# Antibody mutations against an EFG/EF2 domain protein

The target is a translation elongation factor EFG/EF2 domain-containing protein from Actinomycetes.

Target sequence: MTEPRRFPPHPIRGVHVLRVPRGNCAPYINVTLDFEPAPEGFVFEAVDGVLDDWEWPEDVPSFLNHLVAGIEEELRHEDYGVVVATRAVLRHARAHQVDSGEYSFMLGGKYAVQEALGRAFGLTRRERGLH

Starting antibody Fv, numbered sequentially along each chain: VH: EVQLVESGGGLVQPGGSLRLSCAASGFTFRRYTMHWVRQAPGKGLEWVASILVPVGAASYADSVKGRFTISADTSKNTAYLQMNSLRAEDTAVYYCARGGSDRAFIINNLYLAYWGQGTLVTVSS VL: DIQMTQSPSSLSASVGDRVTITCRASQSVSFNYVAWYQQKPGKAPKLLIYSTSSLASGVPSRFSGSRSGTDFTLTISSLQPEDFATYYCQQNSGFLTATFGQGTKVELK

In silico complex, binder last:
């Protein structure tokens, strides 16, 4: 193939990252994202109602900024060699008052991209030896 | 047709308060972001505050944090800017604007597609 | 903490000239989108360009936007009399934030 692969090559929906802590130090992660083709660059959206039950509106800016940062950083990782032309759509997010934070949302973004890349191209980053 | 109409500007003494209103029509208000941008006389544009209407989450410029509060009332299709502890440097035309997406929000690609005509706030002794 | 440095602060040009305005972002981190606005005296700003290079509805094709690294450019390919105005770039780097350049006044000779 003479052209770089565009990510995503087709819609990849229902990417659910769920991590439930088993100890005091593990993060809670619970996000669901769709990845859809975009004309160029990276755009992040949240569907109507996804945040309706969010009890702490003051946390939304920081947590979502870190979710987006995690997605963008992972997509731009040189090891994947993709052209980013991506619309990421947040379908669901849940935070735990104690076990969620900026770090857990950043990890959620990174893990969602890793899962989506696996679905798009048939291999995980680890399976291709890209680290 | 999208329309944004600001009101509530006027003359106020330093330390005083004003509430600006932005009446919105022509779109589904609860689906958008709303913004306040100000322009001091002879100066450039300065972003002031933004709100994600469906959730009520807000962001503020450092120059106004702790003094200004943005809010929205979906029953009235109206955004507000409560301005407290006003200073002379807050003197400006205040514009209301709507974000460009008809979905809840776009975090890293914000642009202000529709603007009101502005309301003047003068903070002077 | 992104700051937008816009240059030039003003310029004079004739009808038909090619005009170029540049905004430089203070950060070199990955994806930055820029919007461009036109403001005429006594009027509200009007969106020209969003997402760095996309024309807003109803904007003439003589306006274009581009990017090279942290430098973003608005180009008017053939200046018209109605293009006398002040132009602003705008970027956001976080949840519902915006940062404007200081503006460029385009004056007709």
């Amino acid at each position: 193939m003479t052209e770089p692969r565009r990510f995503p090559p087709h819609p990849i929906r229902g990417v659910h990252v769920l991590r439930v802590p088993r100890g005091n130090c593990a993060p809670y992660i619970n996000v669901t994202l769709d990845f859809e083709p975009a004309p160029e660059g990276f755009v992040f959206e949240a569907v109507d109602g996804v945040l309706d039950d969010w009890e702490w509106p003051e946390d939304v800016p920081s947590f979502l900024n870190h979710l987006v940062a995690g997605i963008e950083e992972e997509l731009r990782h040189e090891d994947y060699g993709v052209v980013v032309a991506t619309r990421a759509v947040l379908r669901h997010a849940r935070a735990h008052q104690v076990d969620s934070g900026e770090y857990s949302f950043m990890l959620g973004g990174k893990y969602a991209v890793q899962e989506a890349l696996g679905r798009a191209f048939g291999l995980t980053r680890r399976e291709r030896g890209l680290h | 047709e999208v329309q944004l109409v600001e009101s509530g500007g006027g003359l106020v003494q330093p330390g005083g308060s004003l509430r600006l209103s932005c009446a919105a029509s022509g779109f589904t208000f609860r689906r958008y972001t709303m913004h306040w941008v100000r322009q001091a006389p002879g100066k450039g544009l300065e972003w002031v505050a933004s709100i994600l209407v469906p959730v009520g989450a807000a962001s503020y410029a450092d120059s106004v944090k702790g003094r200004f509060t943005i809010s929205a009332d979906t029953s009235k299709n109206t955004a507000y800017l409560q301005m407290n502890s006003l200073r002379a440097e807050d003197t400006a035309v205040y514009y209301c604007a709507r974000g460009g997406s008809d979905r809840a929000f776009i975090i890293n690609n914000l642009y202000l597609a529709y603007w009101g005509q502005g309301t003047l706030v003068t903070v002077s002794s | 903490d992104i700051q937008m440095t816009q240059s030039p602060s003003s310029l004079s040009a004739s009808v038909g000239d090619r005009v170029t305005i540049t905004c430089r972002a203070s950060q070199s981190v990955s994806f930055n989108y820029v919007a461009w606005y036109q403001q005429k005296p006594g009027k509200a700003p009007k969106l020209l360009i969003y997402s760095t290079s996309s024309l807003a509805s109803g904007v003439p094709s003589r306006f274009s936007g581009s990017r090279s690294g942290t430098d973003f450019t608005l180009t008017i390919s053939s200046l018209q009399p109605e293009d006398f105005a002040t132009y602003y770039c705008q970027q956001n780097s976080g949840f519902l934030t915006a940062t404007f350049g200081q503006g460029t006044k385009v004056e007709l000779k």

All structures and effects are computed, so each outcome reflects a prediction rather than an assay.

## Heavy A104R and F105I

In CDR-H3, heavy A104 grazes target A46, V47 and D48, while heavy F105 packs against target A46 and L51. The mutant comes out ahead in the prediction and becomes the parent.

Heavy R104 forms salt bridges with target E36 and E45 and rests on V89, despite nearby target R87 and R91. Heavy I105 makes a backbone hydrogen bond with target A46. Charge pairing plausibly helps, but this mutant cannot separate the two mutations.

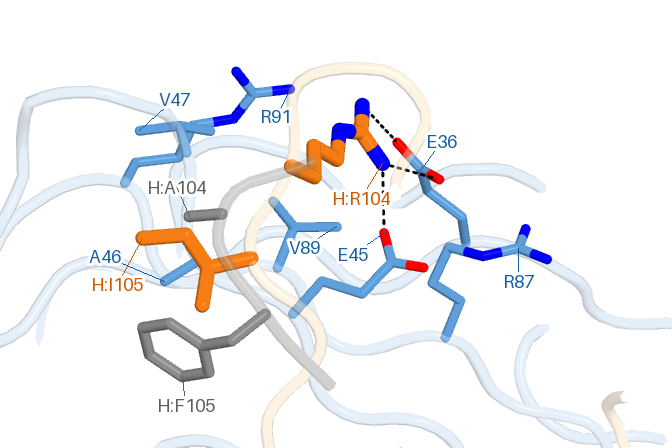
Heavy A104R and F105I near target E36, E45, A46 and V89, with old side chains gray, new ones orange and target residues blue. These views use one predicted model apiece and draw its polar contacts as dashes; a bond that most other predictions lack is treated as absent in the text.

## Heavy R31N and A57I

Heavy R31 in CDR-H1 forms a salt bridge with target D48, and heavy A57 in CDR-H2 touches target P61. The modelled interaction gets weaker, so the parent stays.

Heavy N31 has no lasting contact. Heavy I57 reaches target P57, V60 and P61, while heavy V55 loses target P57. The missing charge pair may outweigh the added packing.

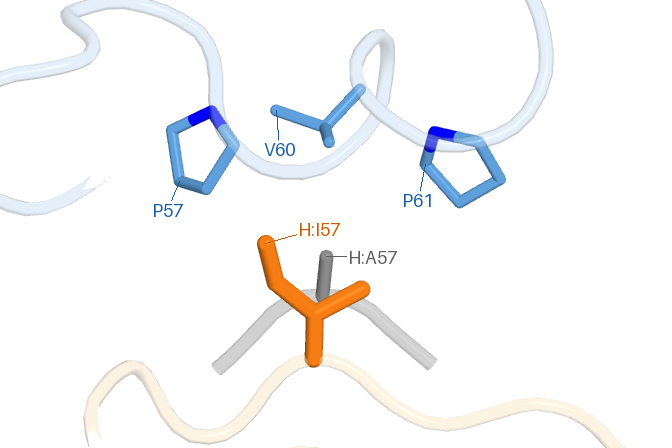
Heavy A57I beside target P57, V60 and P61.

## Light F31Q

Light F31 in CDR-L1 lies against target F42, E72, R76 and V84. Glutamine here is predicted to be deleterious and is dropped.

Light Q31 retains only target E72, and light F95 loses its contacts with target L64 and N65. A flexible polar side chain probably covers this partly hydrophobic patch less well than a ring.

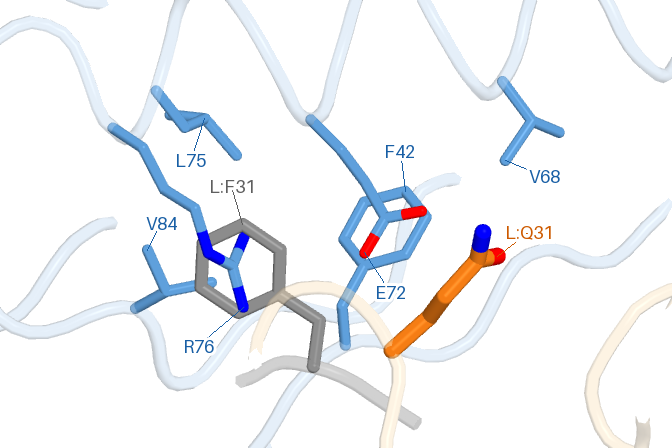
Light F31Q among target F42, E72, R76 and V84.

## Heavy R103V

Heavy R103 in CDR-H3 only brushes target D48. Its replacement is predicted to destabilize the complex strongly, and the parent is retained.

Heavy V103 makes no persistent contact. Heavy R104 loses target E36 and V89, and heavy R31 no longer packs against target D48. The arginine's own contact hardly explains so large an effect; it may support the loop's shape or complement the acidic surface nearby.

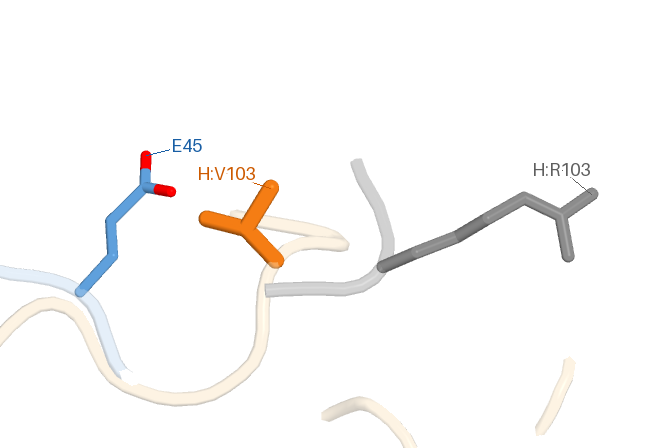
Heavy R103V near target E45.

## Heavy N109T and light F31W

Heavy N109 in CDR-H3 rests on target V43, and light F31 covers target F42, E72, R76 and V84. This mutant falls behind in the prediction and is set aside.

Heavy T109 keeps target V43. Light W31 preserves the ring's contacts, adding target G41 and a hydrogen bond to E72, but light Y33 loses its packing on target E40. The larger ring may crowd its neighbor, although the threonine could also be responsible.

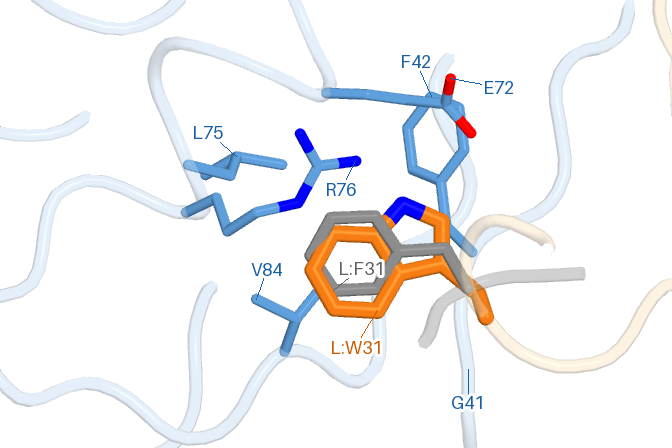
Light F31W against target G41, F42, E72, R76 and V84.

## Heavy N108S

Heavy N108 in CDR-H3 touches target V43 and F44 and hydrogen-bonds to the F44 backbone. Serine is predicted to be neutral, and the parent keeps asparagine.

Heavy S108 loses target V43 but bonds to the F44 backbone through both its side chain and main chain. Either small polar residue seems able to satisfy this strand.

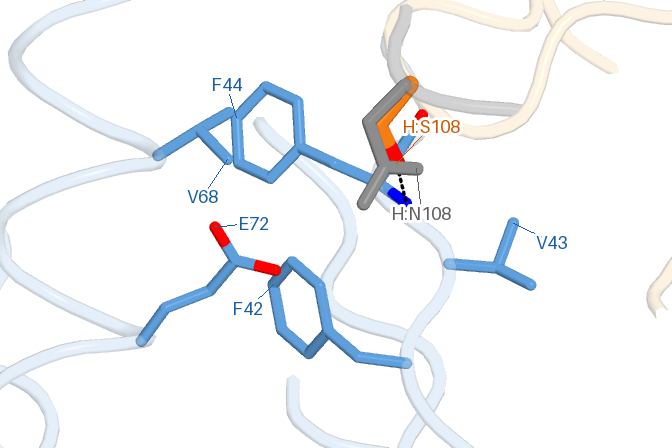
Heavy N108S alongside target F42, V43 and F44.

## Heavy P54S

Heavy P54 in CDR-H2 makes marginal contact with target D52. The mutation is predicted to be beneficial and is carried forward.

Heavy S54 is just as peripheral, so contacts do not explain the gain. Removing proline's backbone constraint may let the loop settle better.

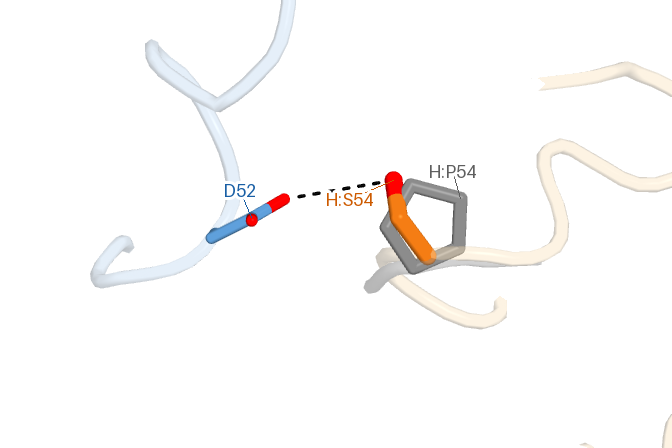
Heavy P54S near target D52.

## Heavy R31L and light T52I

Heavy R31 pairs with target D48, and light T52 in CDR-L2 packs against target E40. The modelled interaction becomes much weaker, and neither mutation is kept.

Heavy L31 scarcely reaches target D48, while light I52 still touches target E40. Heavy S54 gains a hydrogen bond to target D48, but heavy R30, heavy V55 and light Y33 lose contacts with target D52, L51 and G41, respectively. Lost salt bridges are a likely cause, though both mutations also place hydrophobic groups beside acids.

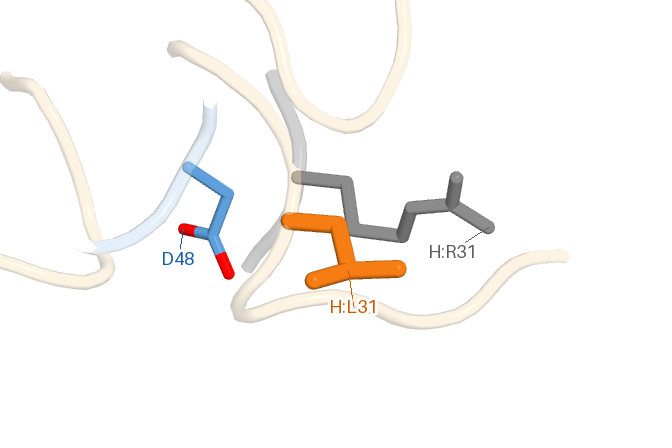
Heavy R31L beside target D48.

## Heavy R104A

Heavy R104 bridges target E36 and E45 and packs against V89. Restoring alanine is predicted to be harmful, so arginine stays.

Heavy A104 only skims target F44, E45 and A46. Heavy R103 takes up a salt bridge with target E45, but heavy I105 and I107 lose their backbone bonds to target A46 and F44. This single mutation isolates the value of heavy R104, which appears to hold the loop along the strand.

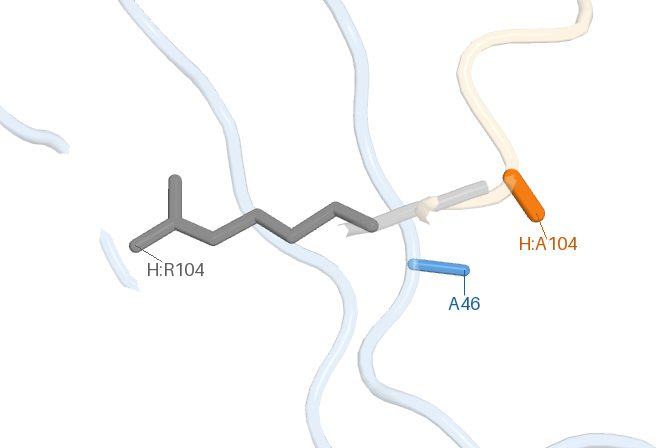
Heavy R104A near target A46, with the old binder laid onto the new pose.

## Heavy A57S and light Y33R

Heavy A57 sits against target V60 and P61. Light Y33 in CDR-L1 packs against target E40, G41 and V43 and hydrogen-bonds to the E40 backbone. The pair comes out far behind in the prediction and is discarded.

Heavy S57 bonds to the target P57 backbone but loses P61. Light R33 bonds to the backbone of target E40 and F42, yet packs only against V43, and light F31 loses a backbone bond to target F42. The new hydrogen bonds apparently cannot replace the lost packing.

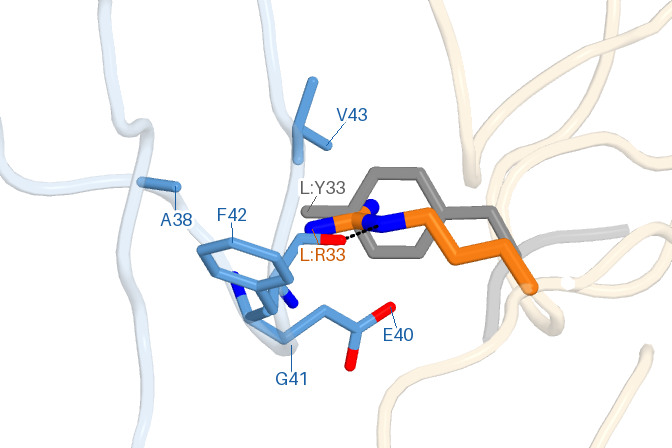
Light Y33R near target E40, G41, F42 and V43.

## Heavy A57K and light Y33D

In the parent, heavy A57 still contacts target V60 and P61, and light Y33 lies over target E40, G41 and V43. These mutations are predicted to be highly deleterious and are not adopted.

The model cannot place this mutant reliably, so its contacts are unknown. Lysine may suit the hydrophobic helix surface poorly, and aspartate may repel target E40.

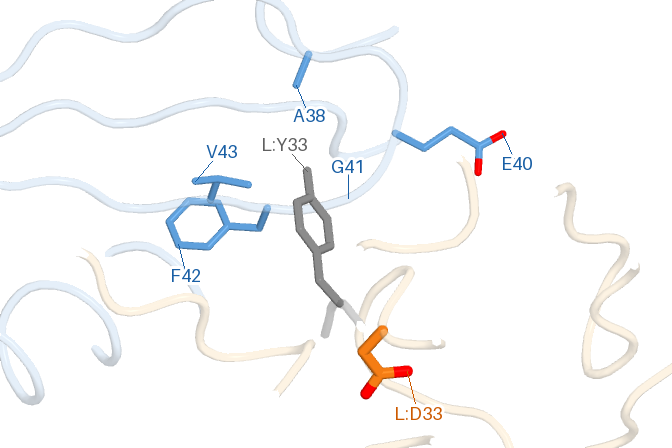
Light Y33D with target E40, G41, F42 and V43.

## Heavy I106P and light T97V

Heavy I106 in CDR-H3 packs against target E45, whereas light T97 in CDR-L3 has no regular target contact. Together the mutations are predicted to stabilize the complex, and this mutant becomes the parent.

Heavy P106 just grazes target F44, and light V97 stays off the interface. However, heavy I107 gains packing on target E45 and L64, and heavy N108 gains a hydrogen bond to the target F42 backbone. Proline may stiffen the loop in a favorable shape, but neither mutation is tested alone.

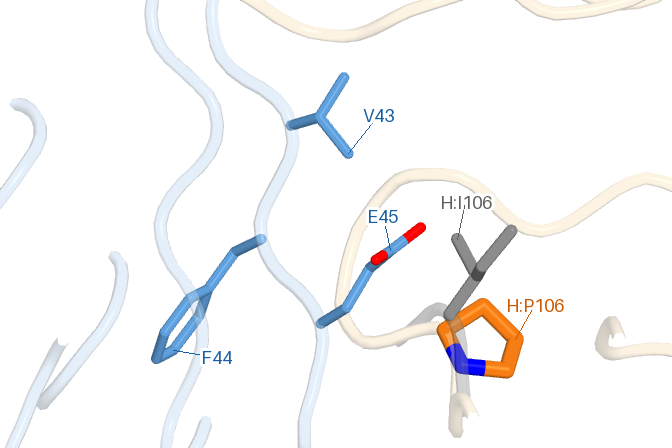
Heavy I106P near target V43, F44 and E45.

## Light A98L

Light A98 in CDR-L3 makes no sustained contact with the target. Leucine is predicted to be harmless but no improvement, so the parent stands.

Light L98 also stays clear, which probably explains the tolerance, although light F95 loses target V60.

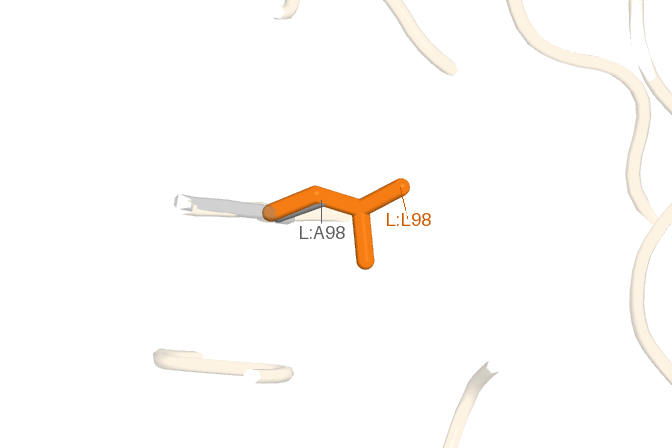
Light A98L, with no target residue close enough to draw.

## Heavy L110I and A113G

Neither heavy L110 nor A113, both in CDR-H3, consistently touches the target. The modelled interaction weakens sharply, and both mutations are dropped.

The new residues make no steady contact either, but heavy I107 loses target E45 and L64, and heavy N108 loses its bond to target F42. Altered branching or glycine's flexibility may unsettle the loop from its base.

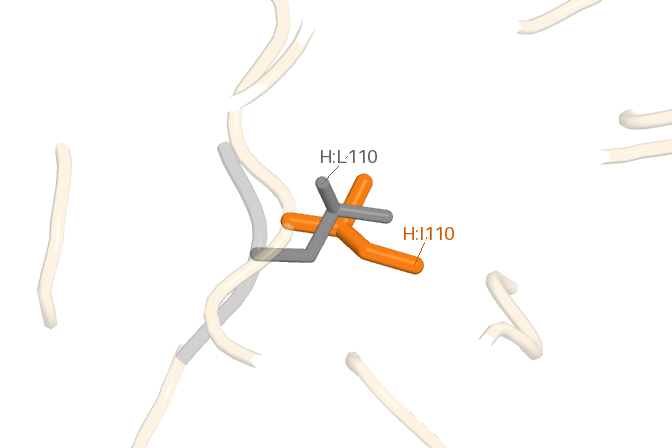
Heavy L110I, with the old binder laid onto the new pose and no target residue close enough to draw.

## Heavy S54T and light S51P

Heavy S54 lightly touches target D52, and light S51 in CDR-L2 has no stable contact. The pair is predicted to be neutral, leaving the parent unchanged.

Heavy T54 hydrogen-bonds to target D52, while light P51 remains uninvolved. The bond may be worth little in an exposed position, or the proline may offset it.

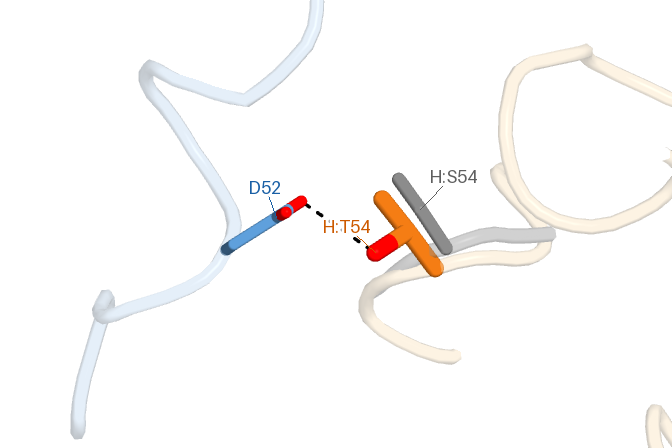
Heavy S54T beside target D52.

## The best design and what the target favors

The best design carries heavy P54S, A104R, F105I and I106P with light T97V. It comes out far ahead of the start in the prediction, with a confidently modelled interface.

Final sequence: VH: EVQLVESGGGLVQPGGSLRLSCAASGFTFRRYTMHWVRQAPGKGLEWVASILVSVGAASYADSVKGRFTISADTSKNTAYLQMNSLRAEDTAVYYCARGGSDRRIPINNLYLAYWGQGTLVTVSS VL: DIQMTQSPSSLSASVGDRVTITCRASQSVSFNYVAWYQQKPGKAPKLLIYSTSSLASGVPSRFSGSRSGTDFTLTISSLQPEDFATYYCQQNSGFLVATFGQGTKVELK

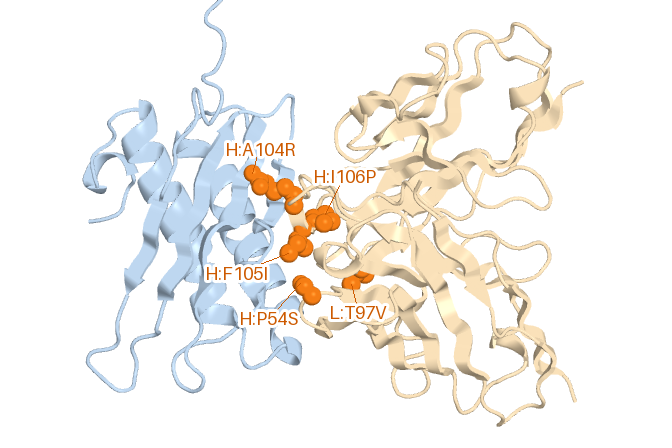
The final complex, with the target pale blue, the binder pale orange and side chains that differ from the start as orange spheres.

The predictions favor a CDR-H3 that runs along the target strand from F42 to A46, secured by hydrogen bonds from heavy I105, I107 and N108. Heavy 108 accepts asparagine or serine. Arginine is preferred at heavy 103 and at heavy 104, which pairs with target E45. Heavy R30 and R31 supply positive charge for target D52 and D48, although heavy R31 is replaced only in double mutants and R30 is untested.

Aromatic residues flank this core: light F31 on target F42, E72, R76 and V84, light Y33 on target E40 to V43, and light F95 on the helix at target V60 to N65. Heavy V55 and A57 add compact hydrophobic packing, and serine is favored over proline at heavy 54.

The predictions argue against removing heavy R31, R103 or R104, or replacing light F31 with glutamine. With less certainty about the individual mutations, they also disfavor charge at light 33, polar or bulky residues at heavy 57, and changes to the base of CDR-H3.